The target is the ATP-dependent chaperone ClpB from Marinithermus hydrothermalis.

Target sequence: MMQGMQHLDQTLYYLGRTDKEGTLDLVYLQGPEGKLAVVFTTRAGSEKVRPLIPYEVGAGLVVYAAKDWRDKEVLFRLMWDQGARQYLVDLDPEAKGKVRVYTVEEALAYIESHKRNSSCL

Starting minibinder, the first template: SKENKFMERVLAKLNFLKAYIKKMPDQKRAIEAIMELADDFLSEEKKEKIKKKMEEAKNDPEKFREFVKEALREILKAMFIFPGEKNQ

Modelled complex:
């Protein structure tokens, strides 16, 4: 069992928008080793971050939900396809606690193992 | 954990600046936070523009508060990556 991936056991929320070609584009942060995707374990958490994004660059952002394992697989594969290799959970600019960066590859492995278990019921 | 510490420091500075706008407690600390974030995220051209605006505002508390709002806004625009704007 992969430690620290339990955020994947619940509905995840994320920010994105459709570009002019109809592709869903996710919001990323600049990190020292490349772009970081962002997911949230509550809708309220995602709404707390949305106002931090200046309108000039953040217009049209919508909160989406990934409820089942298929949704989560689509989300994390999209991150990979858009060049992200890492992500944050519950980004909170008001928190003073530790921040943990996760890898998209580990999340995909966790999702795959739980899709298998879910199918077996 | 280099990414962990980087993001922790960034969030701490953002949190401080948001609170600063409300109460304006420590101008020196606000300047330090802005310049450190600018160094992390802004081009040299934009950093020089921020320095110039800072010097114009530093002696007027209300002008300085507006400067902090503007600087934070520019930093936040640079922190977020959107398709079609910055790919590399």

All structures and binding outcomes here are computed predictions, and none has been measured.

## Mutant 1

Q: Binder Met79, in helix 4, rests against target Leu29 and shares a backbone hydrogen bond with target Gln30. Consider M79I. Does it raise, lower or preserve predicted binding?

A: It raises it, and this mutant becomes the template. Ile79 keeps the hydrogen bond but leaves Leu29, while binder Phe80 gains target Val49. The shorter, branched side chain may let the neighboring loop settle more snugly.

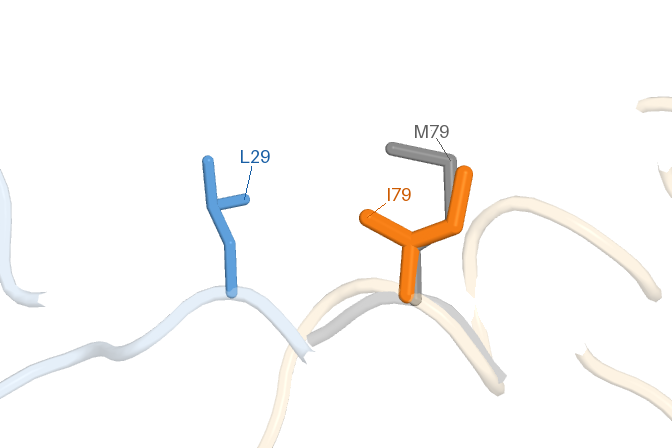
M79I near target Leu29, with the old side chain gray, the new one orange and target residues blue. Only one of the repeated predictions is pictured each time, with dashes for its possible hydrogen bonds; the text follows the consensus of the predictions, so the two can differ.

## Mutant 2

Q: Binder Lys77, in helix 4, touches target Pro54, Glu56 and Val57. Binder Phe82, in the following loop, touches target Arg17, Val27, Val57 and Leu61. Would K77W+F82Q be worth keeping?

A: No, predicted binding declines. Trp77 retains only Pro54, Gln82 finds no steady partner, and binder Arg73 loses its salt bridge to target Glu56. Removing a positive charge beside Glu56 and putting an amide on a largely nonpolar patch could each be costly.

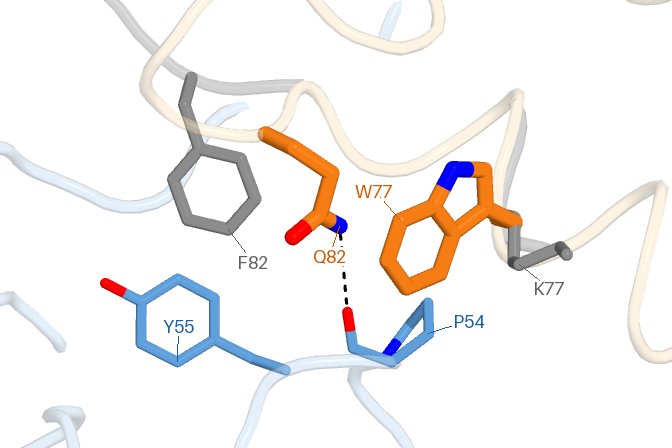
K77W+F82Q with target Pro54 and Tyr55, the old binder laid onto the new pose.

## Mutant 3

Q: Binder Phe6, in helix 1, lies against target Pro32. Does F6L render the binder less effective in the model?

A: Yes, less effective. Leu6 still reaches Pro32, though binder Glu3 slips away from target Gln86. Aromatic rings stack well on proline, so leucine probably offers a poorer surface for the same contact.

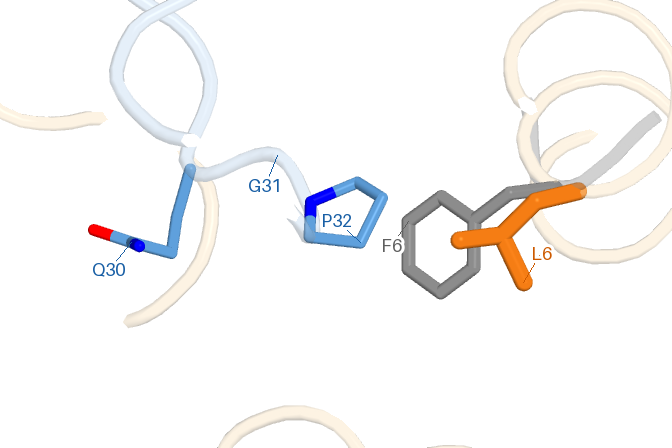
F6L beside target Gln30, Gly31 and Pro32.

## Mutant 4

Q: Binder Ala78, in helix 4, grazes target Gln30, and binder Phe82 covers target Arg17, Val27, Val57 and Leu61. What consequence does A78P+F82I have for binding?

A: Predicted binding becomes weaker. Pro78 still only grazes Gln30, and Ile82 misses Val57. Binder Ile81 also loses target Leu29 and Lys35, and binder Pro83 loses target Gln82. Proline may distort the helix end, or isoleucine may underfill the patch, and the pairing leaves this unresolved.

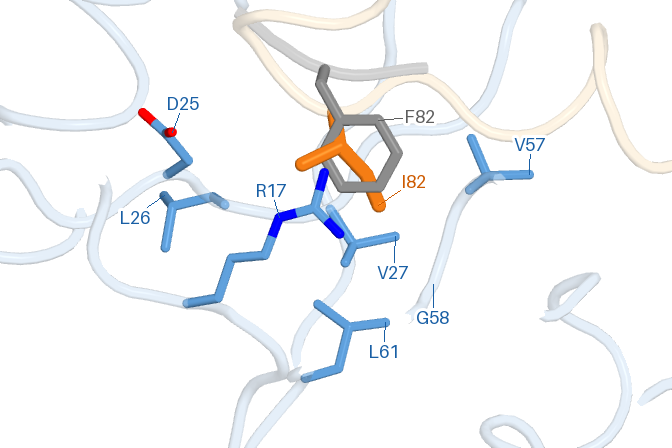
Position 82 of A78P+F82I among target Arg17, Val27, Val57 and Leu61.

## Mutant 5

Q: Binder Lys49, in helix 3, has no lasting contact with the target. Is K49R predicted to bind better than the template, worse, or the same?

A: About the same, and the template stays. Arg49 makes no steady contact either. Exchanging one positive side chain for another away from the interface probably gives the target little to sense.

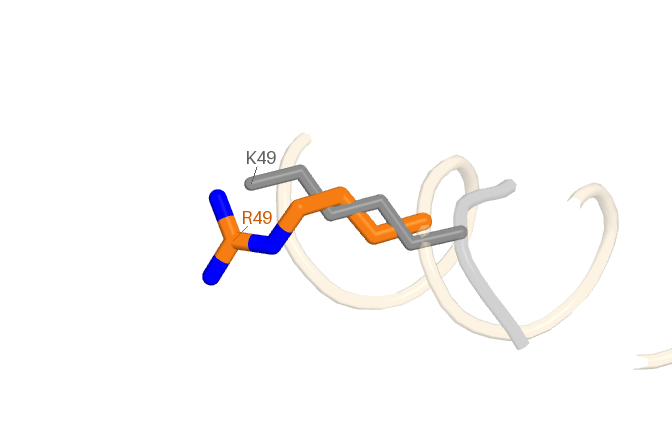
K49R, with no target residue close enough to draw.

## Mutant 6

Q: Binder Ile79 holds target Gln30 through a backbone hydrogen bond. Consider I79Y. Does it raise, lower or preserve predicted binding?

A: It lowers it sharply. Tyr79 keeps the bond and reaches target Leu29, but binder Lys77 loses target Val57 and binder Glu3 loses target Gln86. The bulky ring may push the binder out of its best fit. Methionine also reached Leu29 and fared worse than isoleucine, so an extra contact need not be a gain.

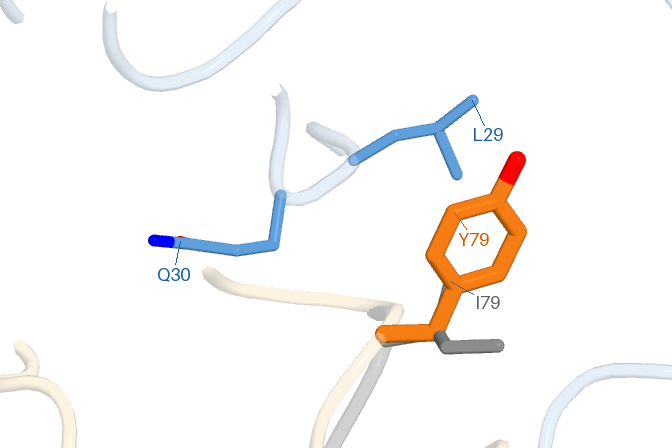
I79Y beside target Leu29 and Gln30.

## Mutant 7

Q: Binder Glu3, in helix 1, touches target Pro32, Glu33, Gln86 and Val101, with its negative charge close to that of Glu33. If E3V were adopted, would it be worth keeping?

A: Yes, predicted binding improves, and this becomes the template. Val3 trades Gln86 for target Leu36 and keeps the other neighbors, while binder Lys77 gains a salt bridge to target Glu56. Valine likely helps by removing the repulsion and matching the nonpolar side chains around it.

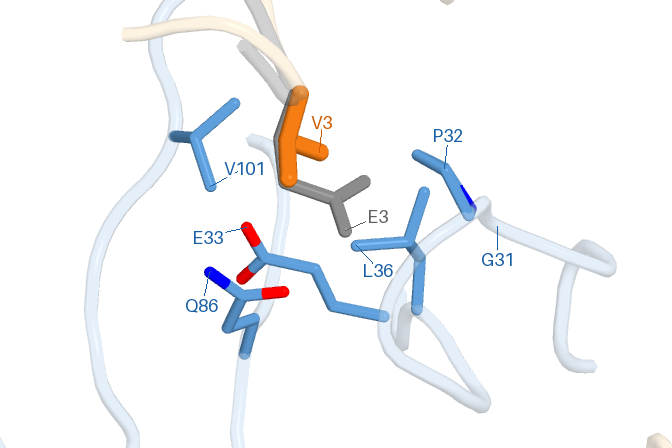
E3V among target Pro32, Glu33, Leu36, Gln86 and Val101.

## Mutant 8

Q: Binder Asn4, in helix 1, touches target Val99, while binder Ile31, in helix 2, has no steady target partner. Is N4A+I31E expected to make the binder less effective?

A: No, more effective, and both changes enter the template. Ala4 still meets Val99 and Glu31 stays clear of the target, so the contacts do not explain the gain. Alanine favors helices more than asparagine does, which might contribute, but neither change is tested alone.

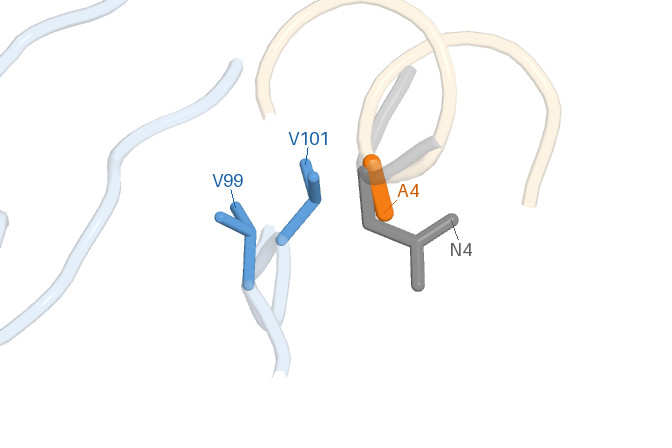
Position 4 of N4A+I31E beside target Val99 and Val101.

## Mutant 9

Q: Binder Arg73, in helix 4, lies along target Pro54 and Tyr55 and forms a salt bridge with Glu56. The binder's loop residue Pro83 touches target Asp25, Tyr28 and Gln82. What does R73S+P83L do to binding?

A: It weakens predicted binding. Ser73 merely brushes Pro54, Leu83 keeps only Gln82, and binder Phe80 loses target Val49. Serine lacks the length and charge to pair with Glu56, and leucine may loosen a loop that proline stiffened. Either could account for the decline.

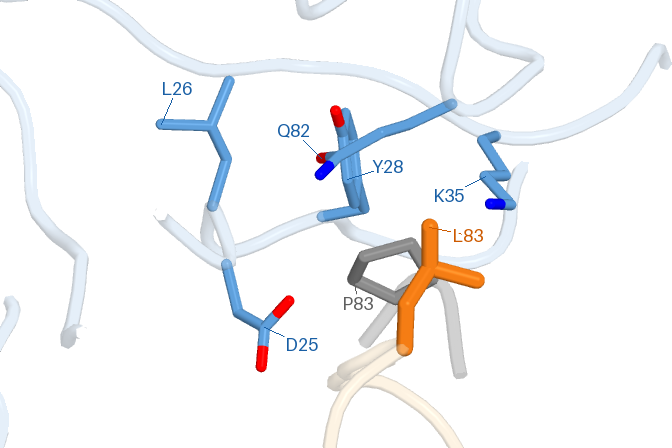
Position 83 of R73S+P83L near target Asp25, Tyr28 and Gln82.

## Mutant 10

Q: Binder Leu11, in helix 1, touches target Leu91. The binder's loop residue Phe80 nestles among target Val27, Leu29, Val49, Leu52 and Ile53. Is L11F+F80L better than the template, worse, or the same?

A: Worse, by prediction. Phe11 adds target Leu29, Leu88 and Val99, but Leu80 retains only Ile53. A poorly filled hydrophobic pocket at position 80 plausibly outweighs those additions, although Phe11 could also be crowding its site.

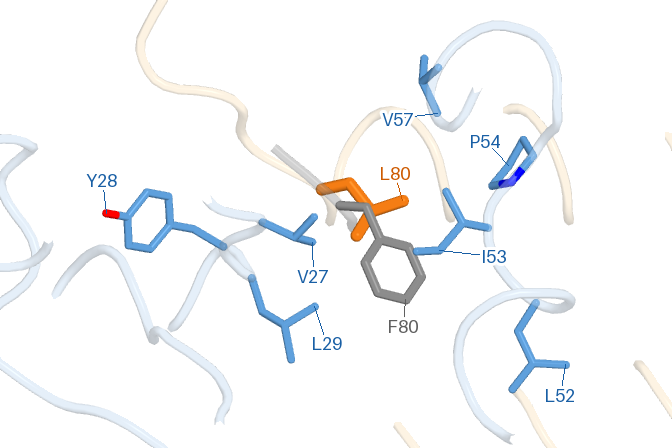
Position 80 of L11F+F80L with target Val27, Leu29, Leu52 and Ile53.

## Mutant 11

Q: Binder Phe41, in helix 2, leans on target Gln30, which binder Ala78 just brushes. Consider F41I+A78G. Does it raise, lower or preserve predicted binding?

A: It lowers it. Gly78 remains at the fringe of Gln30, while Ile41 no longer reaches it and binder Ile81 loses its hold there too. The ring may be needed to cover this glutamine, and glycine may also destabilize helix 4.

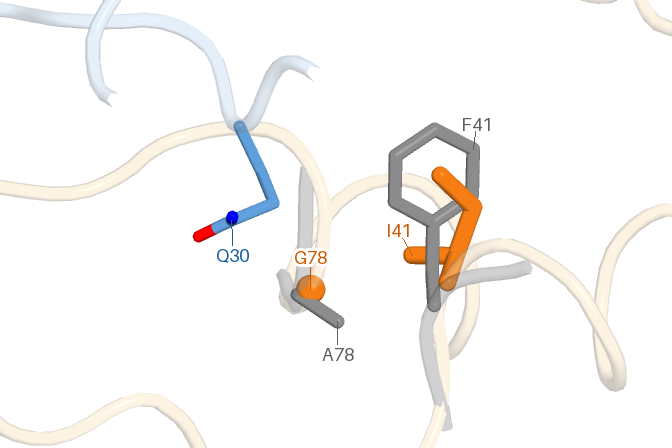
F41I+A78G around target Gln30.

## Mutant 12

Q: Binder Val10, in helix 1, makes no steady target contact. Would V10T be worth keeping for binding purposes?

A: Not especially. Predicted binding barely changes, so Val10 stays. Thr10 also remains off the target, and its similar branched shape probably preserves the local structure despite the added hydroxyl.

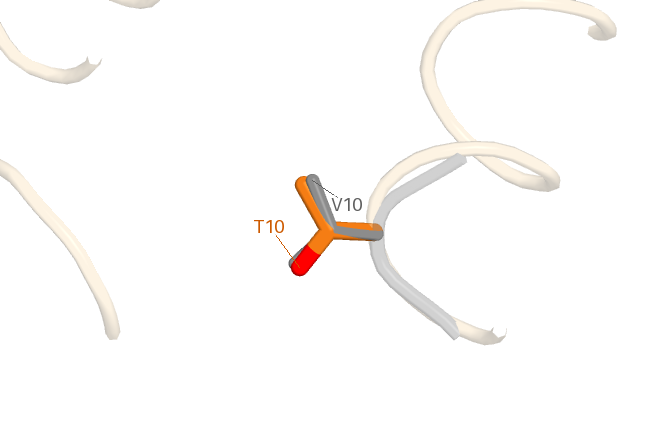
V10T, with no target residue near enough to show.

## Mutant 13

Q: Binder Val3 touches target Pro32, Glu33, Leu36 and Val101. The binder's loop residue Ile81 shares a backbone hydrogen bond with target Tyr28 and lies against Tyr28, Leu29, Gln30 and Lys35. Does V3E+I81T render the binder less effective?

A: Yes, in the model it does. Glu3 loses Leu36 and brings a like charge back beside Glu33, though it bonds to that residue's backbone and binder Lys2 gains a salt bridge to Glu33. Thr81 keeps its backbone bond but otherwise touches only Gln30. The reversal at position 3 agrees with mutant 7, and the smaller, polar threonine may add to the cost.

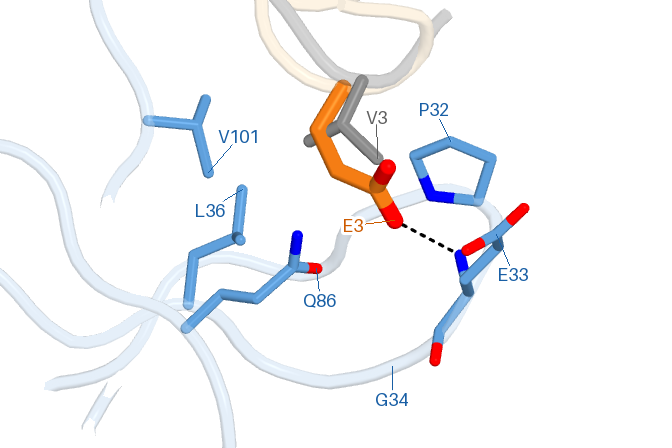
Position 3 of V3E+I81T among target Pro32, Glu33, Leu36, Gln86 and Val101.

## Mutant 14

Q: Binder Ala4 touches target Val99, and binder Phe80 sits among target Val27, Leu29, Val49, Leu52 and Ile53. What consequence does A4W+F80L have for binding?

A: Computed binding becomes weaker. Trp4 finds no partner beyond Val99 despite its size, and Leu80 again keeps only Ile53. The same loss in mutant 10 makes F80L the likelier cause, though it is never tested alone.

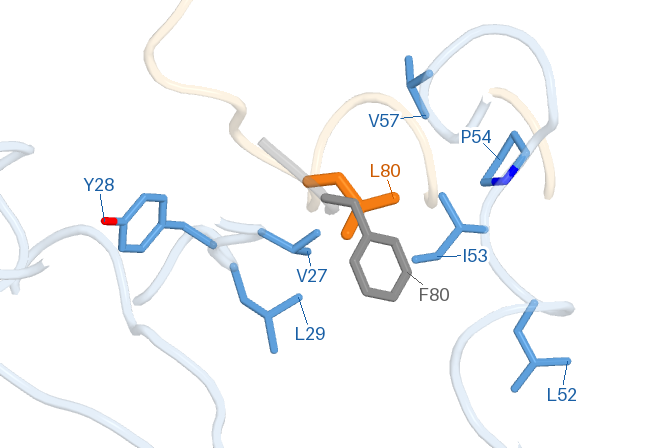
Position 80 of A4W+F80L with target Val27, Leu29, Leu52 and Ile53.

## Mutant 15

Q: Binder Leu14, in helix 1, has no steady partner on the target. Is L14I predicted to be better than the template, worse, or the same?

A: About the same, and Leu14 is retained. Ile14 likewise makes no lasting contact, and its equal size and similar hydrophobicity probably leave the binding face undisturbed.

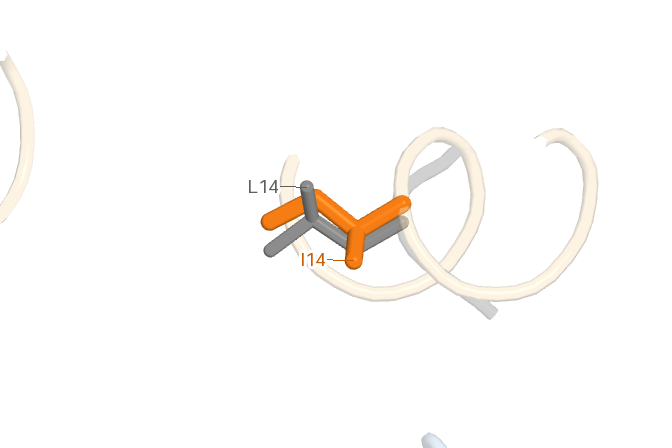
L14I, with no target residue close enough to appear.

## Mutant 16

Q: Binder Val3 sits against target Pro32, Glu33, Leu36 and Val101. Consider V3N. Does it raise, lower or preserve predicted binding?

A: It lowers it. Asn3 forms hydrogen bonds with target Glu33, Gly34 and Gln86, yet leaves Pro32 and Val101. Binder Ala4 shifts from target Val99 to Val101, and binder Phe80 loses target Val49 and Leu52. Since uncharged asparagine also falls short of valine, nonpolar fit appears to matter here, beyond simply avoiding repulsion.

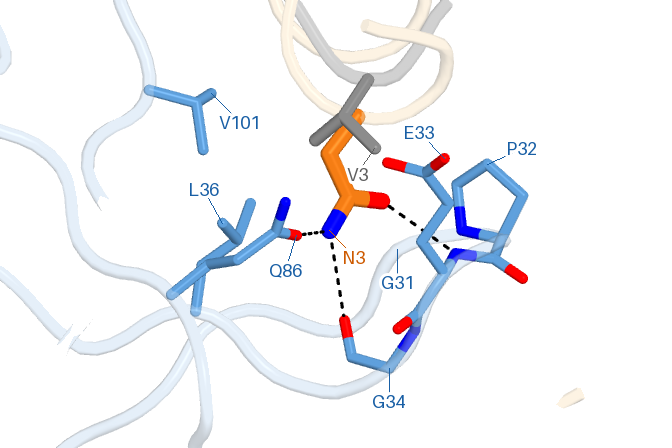
V3N among target Gly31, Pro32, Glu33, Gly34, Leu36, Gln86 and Val101.

## Mutant 17

Q: Binder Phe41 rests against target Gln30. If F41S were adopted, would it be worth keeping?

A: No, predicted binding declines steeply. Ser41 has no steady contact with the target. Both serine and isoleucine lose Gln30, suggesting that the ring's reach matters. So large a drop may also reflect lost support within the binder, which the target contacts cannot show.

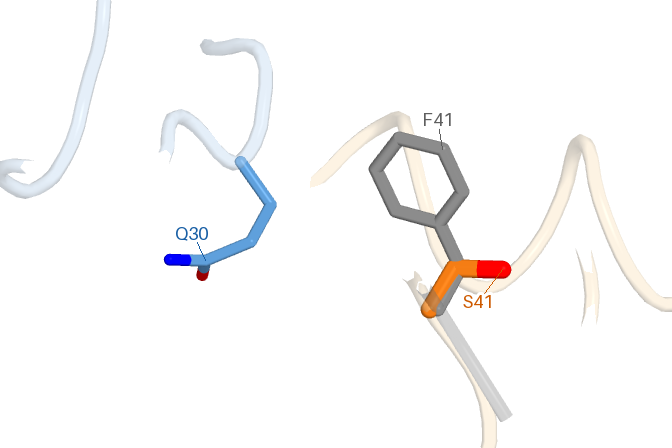
F41S near target Gln30.

## What the predictions favor

The best design is mutant 8, carrying E3V+N4A+I31E+M79I. It has a confidently modelled interface and is predicted to bind far better than the starting binder.

Final sequence: SKVAKFMERVLAKLNFLKAYIKKMPDQKRAEEAIMELADDFLSEEKKEKIKKKMEEAKNDPEKFREFVKEALREILKAIFIFPGEKNQ

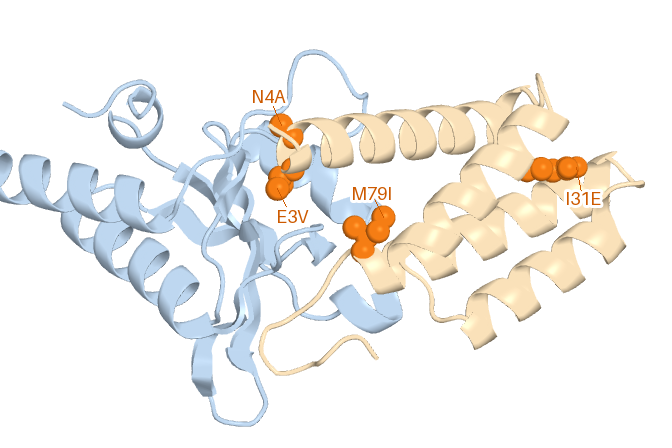
The final complex, with the target pale blue, the binder pale orange and side chains that differ from the start as orange spheres.

The predictions favor a binder that grips the target with the end of helix 4 and the loop after it. Binder positions 79 and 81 make backbone hydrogen bonds with target Gln30 and Tyr28, and isoleucine is the best residue tried at each. Phe80 fills the pocket around target Val27, Leu29 and Ile53, while Phe82 covers Val57 and Leu61. Long, positive side chains at binder positions 73 and 77 suit target Glu56, and Pro83 rests by target Tyr28. Apart from position 79, these preferences come from paired changes and are less certain.

Elsewhere, the models favor a small hydrophobic residue at binder position 3, an aromatic ring at 6 against target Pro32, and another at 41 against target Gln30. Alanine suffices at position 4, while positions 10, 14 and 49 tolerate conservative changes. The things to avoid are an acidic or polar side chain at position 3, a bulky ring at 79, and smaller replacements for the interface phenylalanines.